The target is a glutaredoxin from the abalone Haliotis, a member of a family of small redox proteins.

Target sequence: MNFFRKGLRNAVANTHCFVRFSGSYRTASAIKMSEVKQLVNSKIAGKKVMVFSKSSCPYCAKAKAVFKKYVGDILSEDEYEVMEIETNSKCGEIQDYLGSITGGRTVPRVFINGKFLGGGDETAAADRSGQLKSFLQA

Starting binder, 82 residues: SREELEEILEEFRIYVRRYFRAIERGASDKELLYYVQKANYYMEKFARALERSKLKNDPKLKSEFEVVINMLLLANEKALSR

Modelled complex:
Amino acid sequence: MNFFRKGLRNAVANTHCFVRFSGSYRTASAIKMSEVKQLVNSKIAGKKVMVFSKSSCPYCAKAKAVFKKYVGDILSEDEYEVMEIETNSKCGEIQDYLGSITGGRTVPRVFINGKFLGGGDETAAADRSGQLKSFLQA
Amino acid sequence: SREELEEILEEFRIYVRRYFRAIERGASDKELLYYVQKANYYMEKFARALERSKLKNDPKLKSEFEVVINMLLLANEKALSR
């Protein structure tokens, strides 16, 4: 047995033990995550910039235009992802989950480094202030 | 304080994201072990700090914590299934 694989298994068990016996256990739907929660959370965690979007939405176009300026500069193509949710059969469920974790069902929903930034207006404002560049370089 | 809690939560988020990305790029079990141990450390640190604070029932902090925990649990499943 790989020494590090055994250690990894033990560390995972420690996560489970903590969740089971802590106050977080009661709030954790984590033992049985829906497909929508898994999809959305994996997208947020897996990309430096993740934009949940609808292709015909003007505010979504505004947010994408902002990020396009940085792609190929401080933001590589593989660090940036847009998901057009209107083509997904679970679009409503995706918006419901995004609403529960961000406070709003509307698109765009923009995440940087796993943390919610805002919608199109917040993205544009962060860009104008210079804050967006700072977040992208973090 | 809220500032202290937010700093611990940010460290938790950082290590969960590093763990997730390491799994995606096929990192060694040694590297994965390091990240999950750090993630567990900051998870437990945040929980203790939150429980002893006047913010232990703050819905925003609890929701943010839950999201990162769910990301960690998903990452753990992926790490063990490979």

The site runs along the target's N-terminal helix, from Phe4 to Phe18, and takes in the helical stretch from Gln38 to Ala45 and the segment from Asn113 to Lys115. The binder meets it with three helices. All structures and binding outcomes here are computed, not measured. Each mutant alters the incumbent, the best binder so far.

Problem: Binder Arg13 lies against target Gly114 and Lys115, Asn40 hydrogen-bonds to target Ala11 and Thr15, and Leu80 touches target Leu8, Arg9 and Val12. R13K+N40S+L80A: keep or toss?

Solution: Toss; predicted binding worsens greatly, and no reliable pose emerges. Shortening three interface side chains may remove too much contact, but their shares cannot be separated.

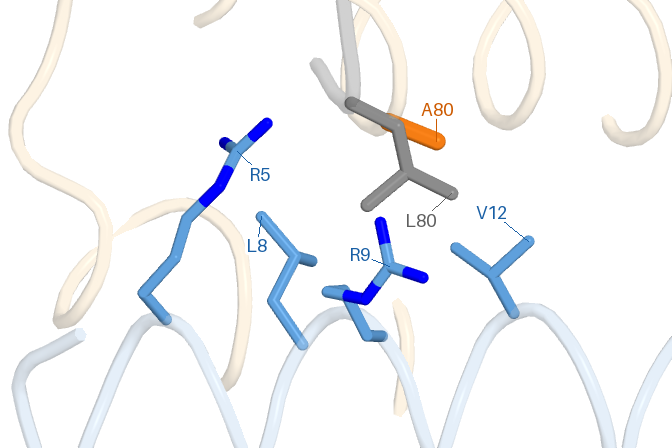
L80A near target Arg5, Leu8, Arg9 and Val12, with the old side chain gray, the new one orange and target residues blue. Throughout, dashed lines are the polar contacts of just the one model drawn; some don't hold up in repeat predictions, and the text doesn't count them.

Problem: Glu66, in binder helix 3, only grazes target Ala28. Pick the word for E66Y's predicted binding: stronger or weaker?

Solution: Weaker. The tyrosine merely brushes target Ser24, while binder Val67 loses target Ile101. The ring seems to find no useful place to rest.

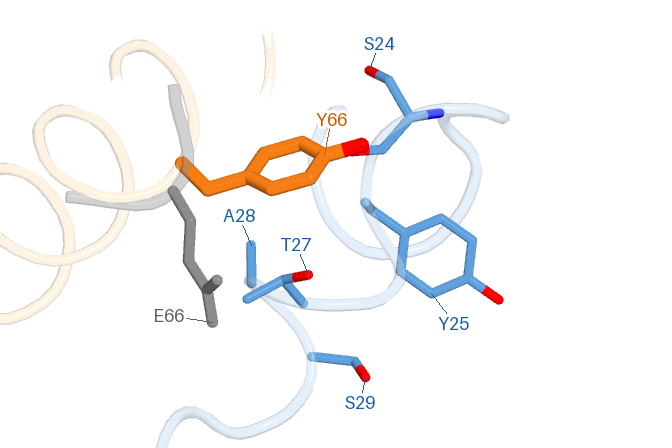
E66Y beside target Ser24, Tyr25 and Ala28.

Problem: Binder Asp29 touches target Phe4 and forms a salt bridge with target Arg5. Binder Leu73 skims target Thr15 and Val19, and Leu74 rests on target Gln38. Explain what D29A+L73Y+L74R does to binding.

Solution: It severely impairs predicted binding, leaving the pose uncertain. Alanine cannot form the salt bridge, and the larger helix 3 residues may crowd the interface; either could contribute.

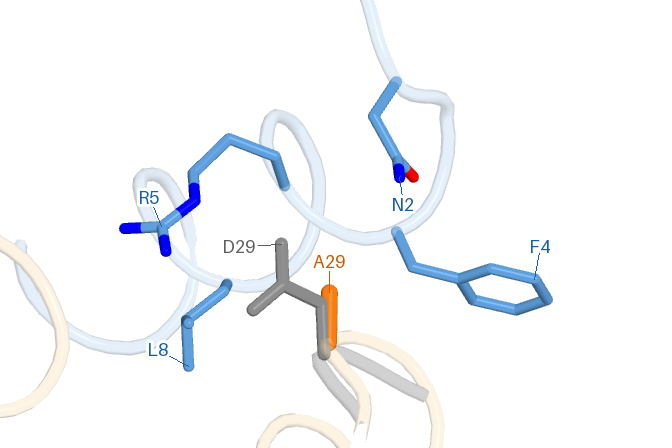
D29A overlaid on the incumbent's pose, near target Phe4, Arg5 and Leu8.

Problem: Binder Glu10 and Glu66 lightly touch target Lys115 and Ala28, respectively, and Arg17 leans on target Asn113. I need a binder at least as good as the incumbent. Does E10W+R17N+E66R clear that bar?

Solution: It roughly matches it in the prediction, so the incumbent stays. Asn17 hydrogen-bonds to the backbone of target Ala45 and Lys47, and binder Arg21 gains a salt bridge with target Glu79. Lost contacts with target Gly114 and Ile101 may cancel those gains.

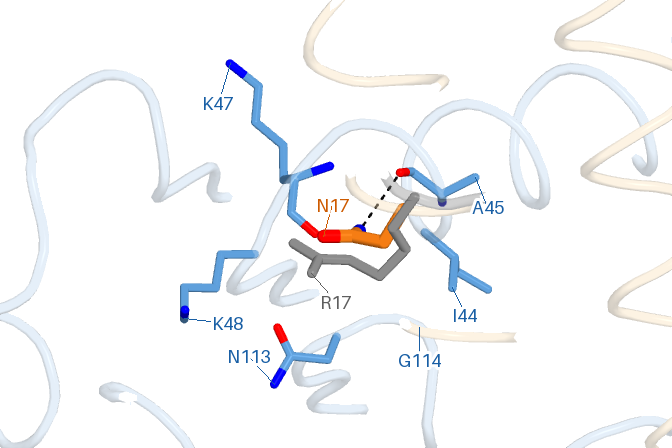
R17N among target Ala45, Lys47 and Asn113.

Problem: Arg21, in binder helix 1, just reaches target Ala45 through Lys48. Is R21A going to bind worse?

Solution: Yes, it is predicted to. Alanine makes no lasting contact, and binder Phe20 loses target Ser42. The long arginine may help seat this helix.

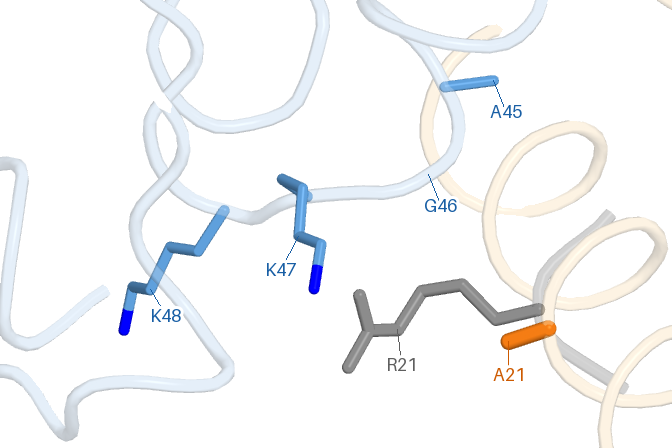
R21A opposite target Ala45, Gly46, Lys47 and Lys48.

Problem: Binder Leu50 and Glu77 have no stable target contact, while Leu74 touches target Gln38. L50F+L74T+E77Q: keep or toss?

Solution: Keep; predicted binding improves greatly, making this the incumbent. Thr74 retains target Gln38 and hydrogen-bonds to target Asn41, while Gln77 grazes the region around target Met33. Phe50 settles against target Tyr25, which binder Glu51 and Lys62 now also engage. A small hydroxyl plausibly suits the target's amides, and a ring its tyrosine, but no mutation earns the credit alone.

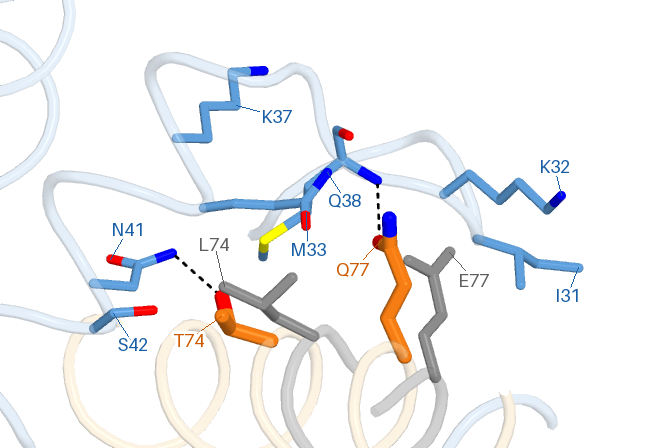
L74T+E77Q near target Met33, Gln38 and Asn41.

Problem: Glu64, in binder helix 3, makes only glancing contact with target Lys115. Is E64I's predicted binding stronger or weaker?

Solution: Much weaker, with no trustworthy pose. So light a contact hardly explains this, though the acid may offset nearby positive charge or stabilize the binder's helix.

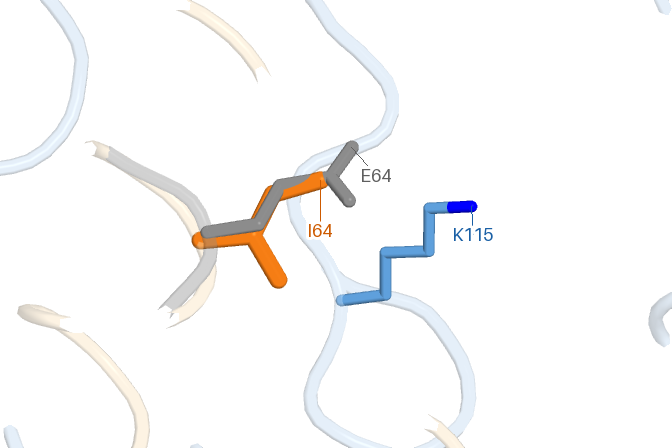
E64I overlaid on the incumbent's pose, beside target Lys115.

Problem: Binder Leu80 touches target Arg9 and Val12, and its backbone hydrogen-bonds to target Arg5. Explain what L80V does to binding.

Solution: It leaves predicted binding about unchanged and is not adopted. Valine gives up Arg9 but keeps Val12 and the hydrogen bond, which apparently suffices.

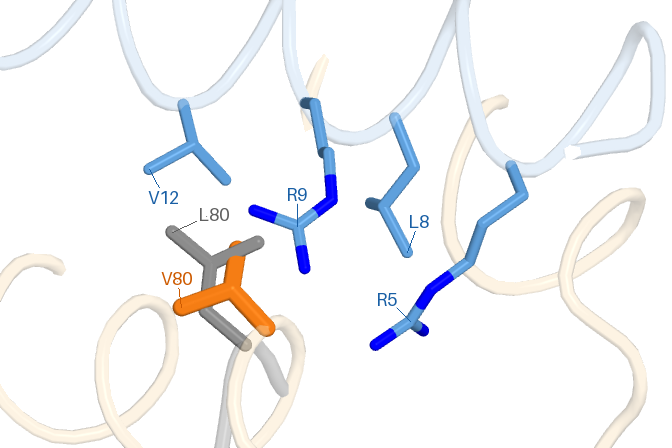
L80V facing target Arg5, Arg9 and Val12.

Problem: Met71, in binder helix 3, sits against target Ala45. Does M71Y at least equal the incumbent?

Solution: No, its predicted binding falls short. Tyrosine reaches target Asn41 and Ile44 as well, and binder Arg17 shifts close to the like charge of target Lys48. A rigid ring may fit less comfortably than flexible methionine, despite touching more.

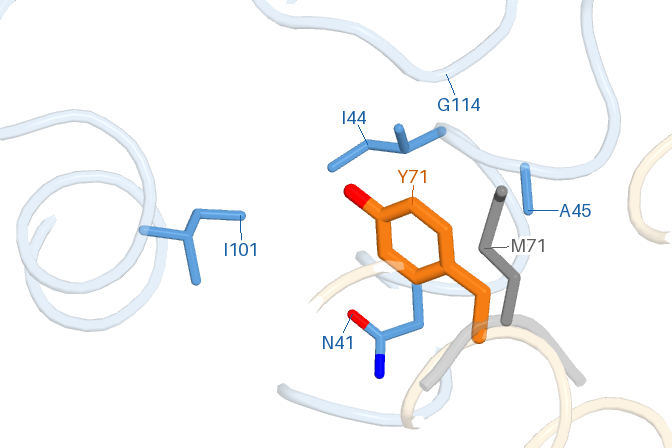
M71Y against target Asn41, Ile44 and Ala45.

Problem: Binder Glu11 has no regular target partner, Gln37 brushes target Ala11, and Ala47 touches target Phe18. Will E11Q+Q37K+A47G bind worse?

Solution: No, better by prediction, and it becomes the incumbent. Gln11 and Lys37 hold no target contact, and Gly47 only skims target Phe18 and Tyr25. Binder Leu80 regains target Leu8, but Glu51 loses its bond to Tyr25. These contacts offer no clear explanation.

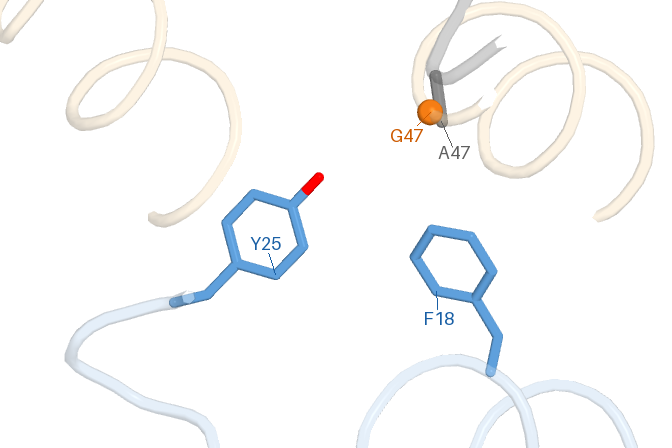
A47G near target Phe18 and Tyr25.

Problem: Val67, in binder helix 3, contacts target Ile101. V67L: keep or toss?

Solution: Keep; predicted binding improves, giving a new incumbent. Leucine meets target Phe111 instead. Elsewhere, binder Leu33 gains target Phe4, and Gln77 hydrogen-bonds to the backbone of target Met33. The longer side chain probably fills this hydrophobic patch better.

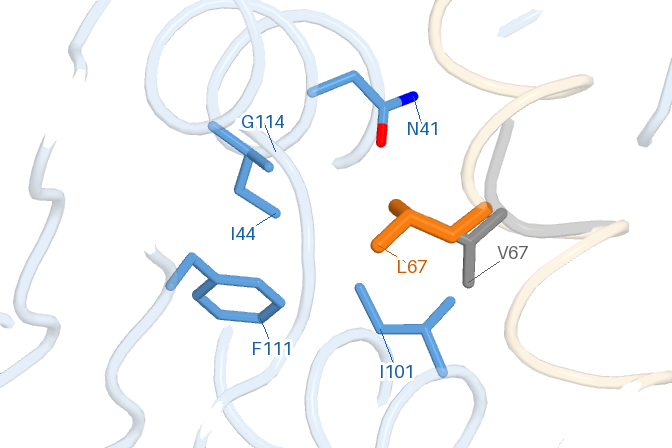
V67L among target Ile44, Ile101 and Phe111.

Problem: In binder helix 2, Asp29 pairs with target Arg5, Leu33 covers target Phe4 and Gly7, and Asn40 bonds to target Ala11 and Thr15. Choose the word for D29E+L33V+N40Q's predicted binding: stronger or weaker?

Solution: Weaker. Glu29 trades the salt bridge for hydrogen bonds to the target backbone, Val33 moves to target Leu8, and Gln40 keeps its bonds. Binder Lys30 and Val36 lose their contacts, suggesting that the altered lengths unsettle the helix pairing.

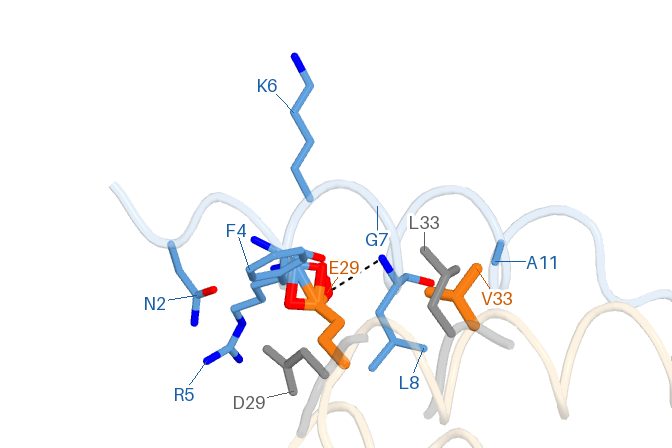
D29E+L33V along target Phe4, Arg5, Gly7 and Leu8.

Problem: Binder Asn40 hydrogen-bonds to target Thr15 and the backbone of target Ala11. Explain what N40S does by itself.

Solution: Predicted binding is essentially unchanged, and the incumbent stays. Serine only grazes Thr15, and some packing along that helix goes, while binder Ile69 gains target Val19. The asparagine's bonds appear dispensable here, so N40S alone probably did not cause the first mutant's large drop.

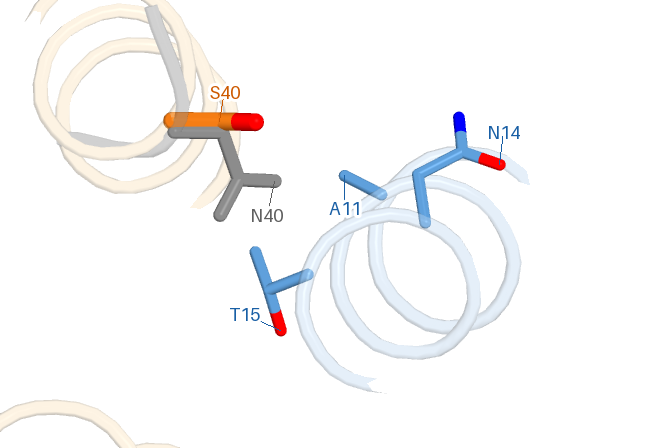
N40S beside target Ala11, Asn14 and Thr15.

Problem: Binder Leu32 touches target Leu8, Lys56 lies in a loop without a target partner, and Asn76 touches target Val12 and hydrogen-bonds to target Thr15. I need something no worse than the incumbent. Does L32F+K56R+N76I qualify?

Solution: No, it falls far short in predicted binding. Phe32 switches to target Phe4, and Arg56 remains unengaged. Ile76 meets target Ala11 and Val12 but cannot bond to Thr15, and binder Asp29 loses its salt bridge. The lost polar pairings are plausible causes.

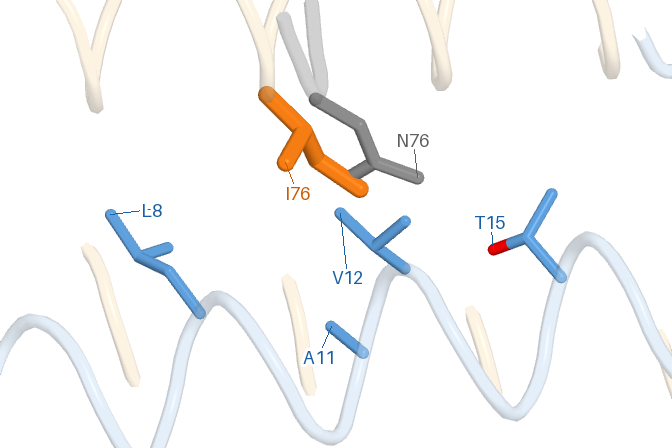
N76I facing target Ala11, Val12 and Thr15.

Problem: Binder Asp29 pairs with target Arg5, Glu44 rests on target Phe18, and Glu64 brushes target Lys115. Is D29E+E44W+E64L going to bind worse?

Solution: Yes, far worse in the prediction, with no dependable pose. This echoes E64I, so losing that acid is a suspect, though the other mutations may contribute.

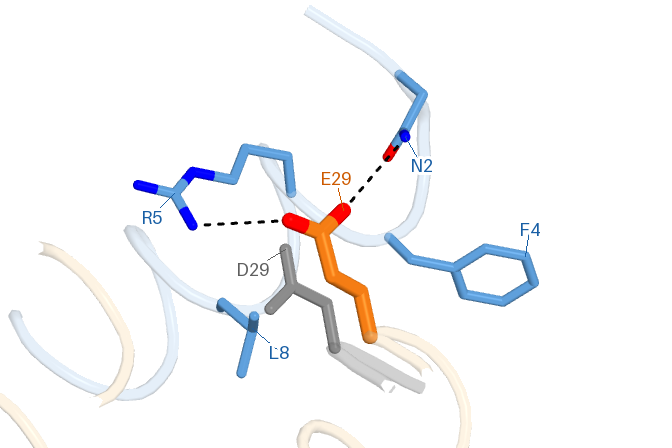
D29E near target Phe4, Arg5 and Leu8.

Problem: Binder Arg13 touches target Gly114 and Lys115, Gly47 skims target Phe18, and Phe50 now lacks a persistent target contact. R13Y+G47N+F50L: keep or toss?

Solution: Toss; predicted binding worsens sharply. Tyr13 leaves Lys115 for target Asn113 and bonds to the Gly114 backbone, Asn47 meets Phe18, and Leu50 finds no partner. Binder Arg17, Phe20 and Leu33 lose contacts, so the added bulk may displace the helices.

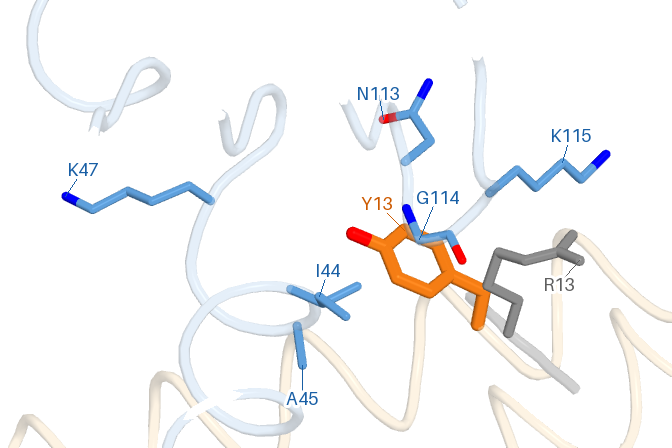
R13Y beside target Asn113, Gly114 and Lys115.

The best design carries E11Q+Q37K+A47G+L50F+V67L+L74T+E77Q. It is predicted to bind far better than the start, with a confidently modelled interface.

Final sequence: SREELEEILEQFRIYVRRYFRAIERGASDKELLYYVKKANYYMEKFGRAFERSKLKNDPKLKSEFELVINMLLTANQKALSR

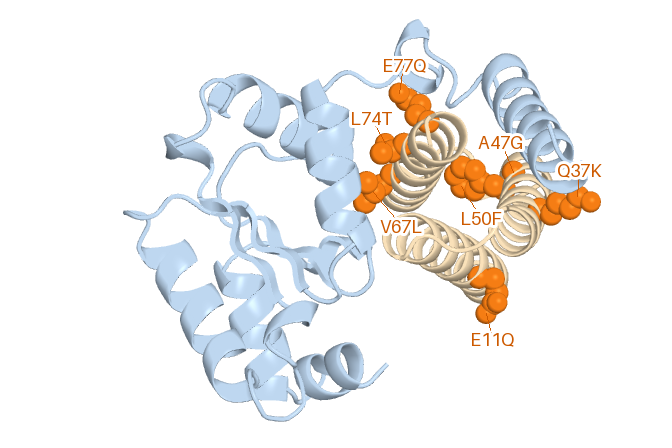
The final complex, with the target pale blue, the binder pale orange and side chains that differ from the start as orange spheres.

The predictions favor a binder that lines the target's N-terminal helix with hydrophobic side chains: Leu32, Leu33, Val36, Met43, Phe65, and leucine or valine at 80. Alongside these, they favor binder Asp29 opposite target Arg5 and Asn76 opposite target Thr15, although both were changed only in combinations. Position 40 tolerates serine.

On binder helix 3, they favor leucine at 67 against target Phe111, flexible methionine at 71 against target Ile44 and Ala45, and, as part of a joint change, threonine at 74 bonding to target Asn41. On helix 1, Arg13 against target Gly114 and Lys115 looks worth retaining.

They discourage tyrosine at binder positions 66 and 71, hydrophobic replacements for Glu64, and trimming Arg21 to alanine. Even residues that scarcely touch this target can matter to predicted binding.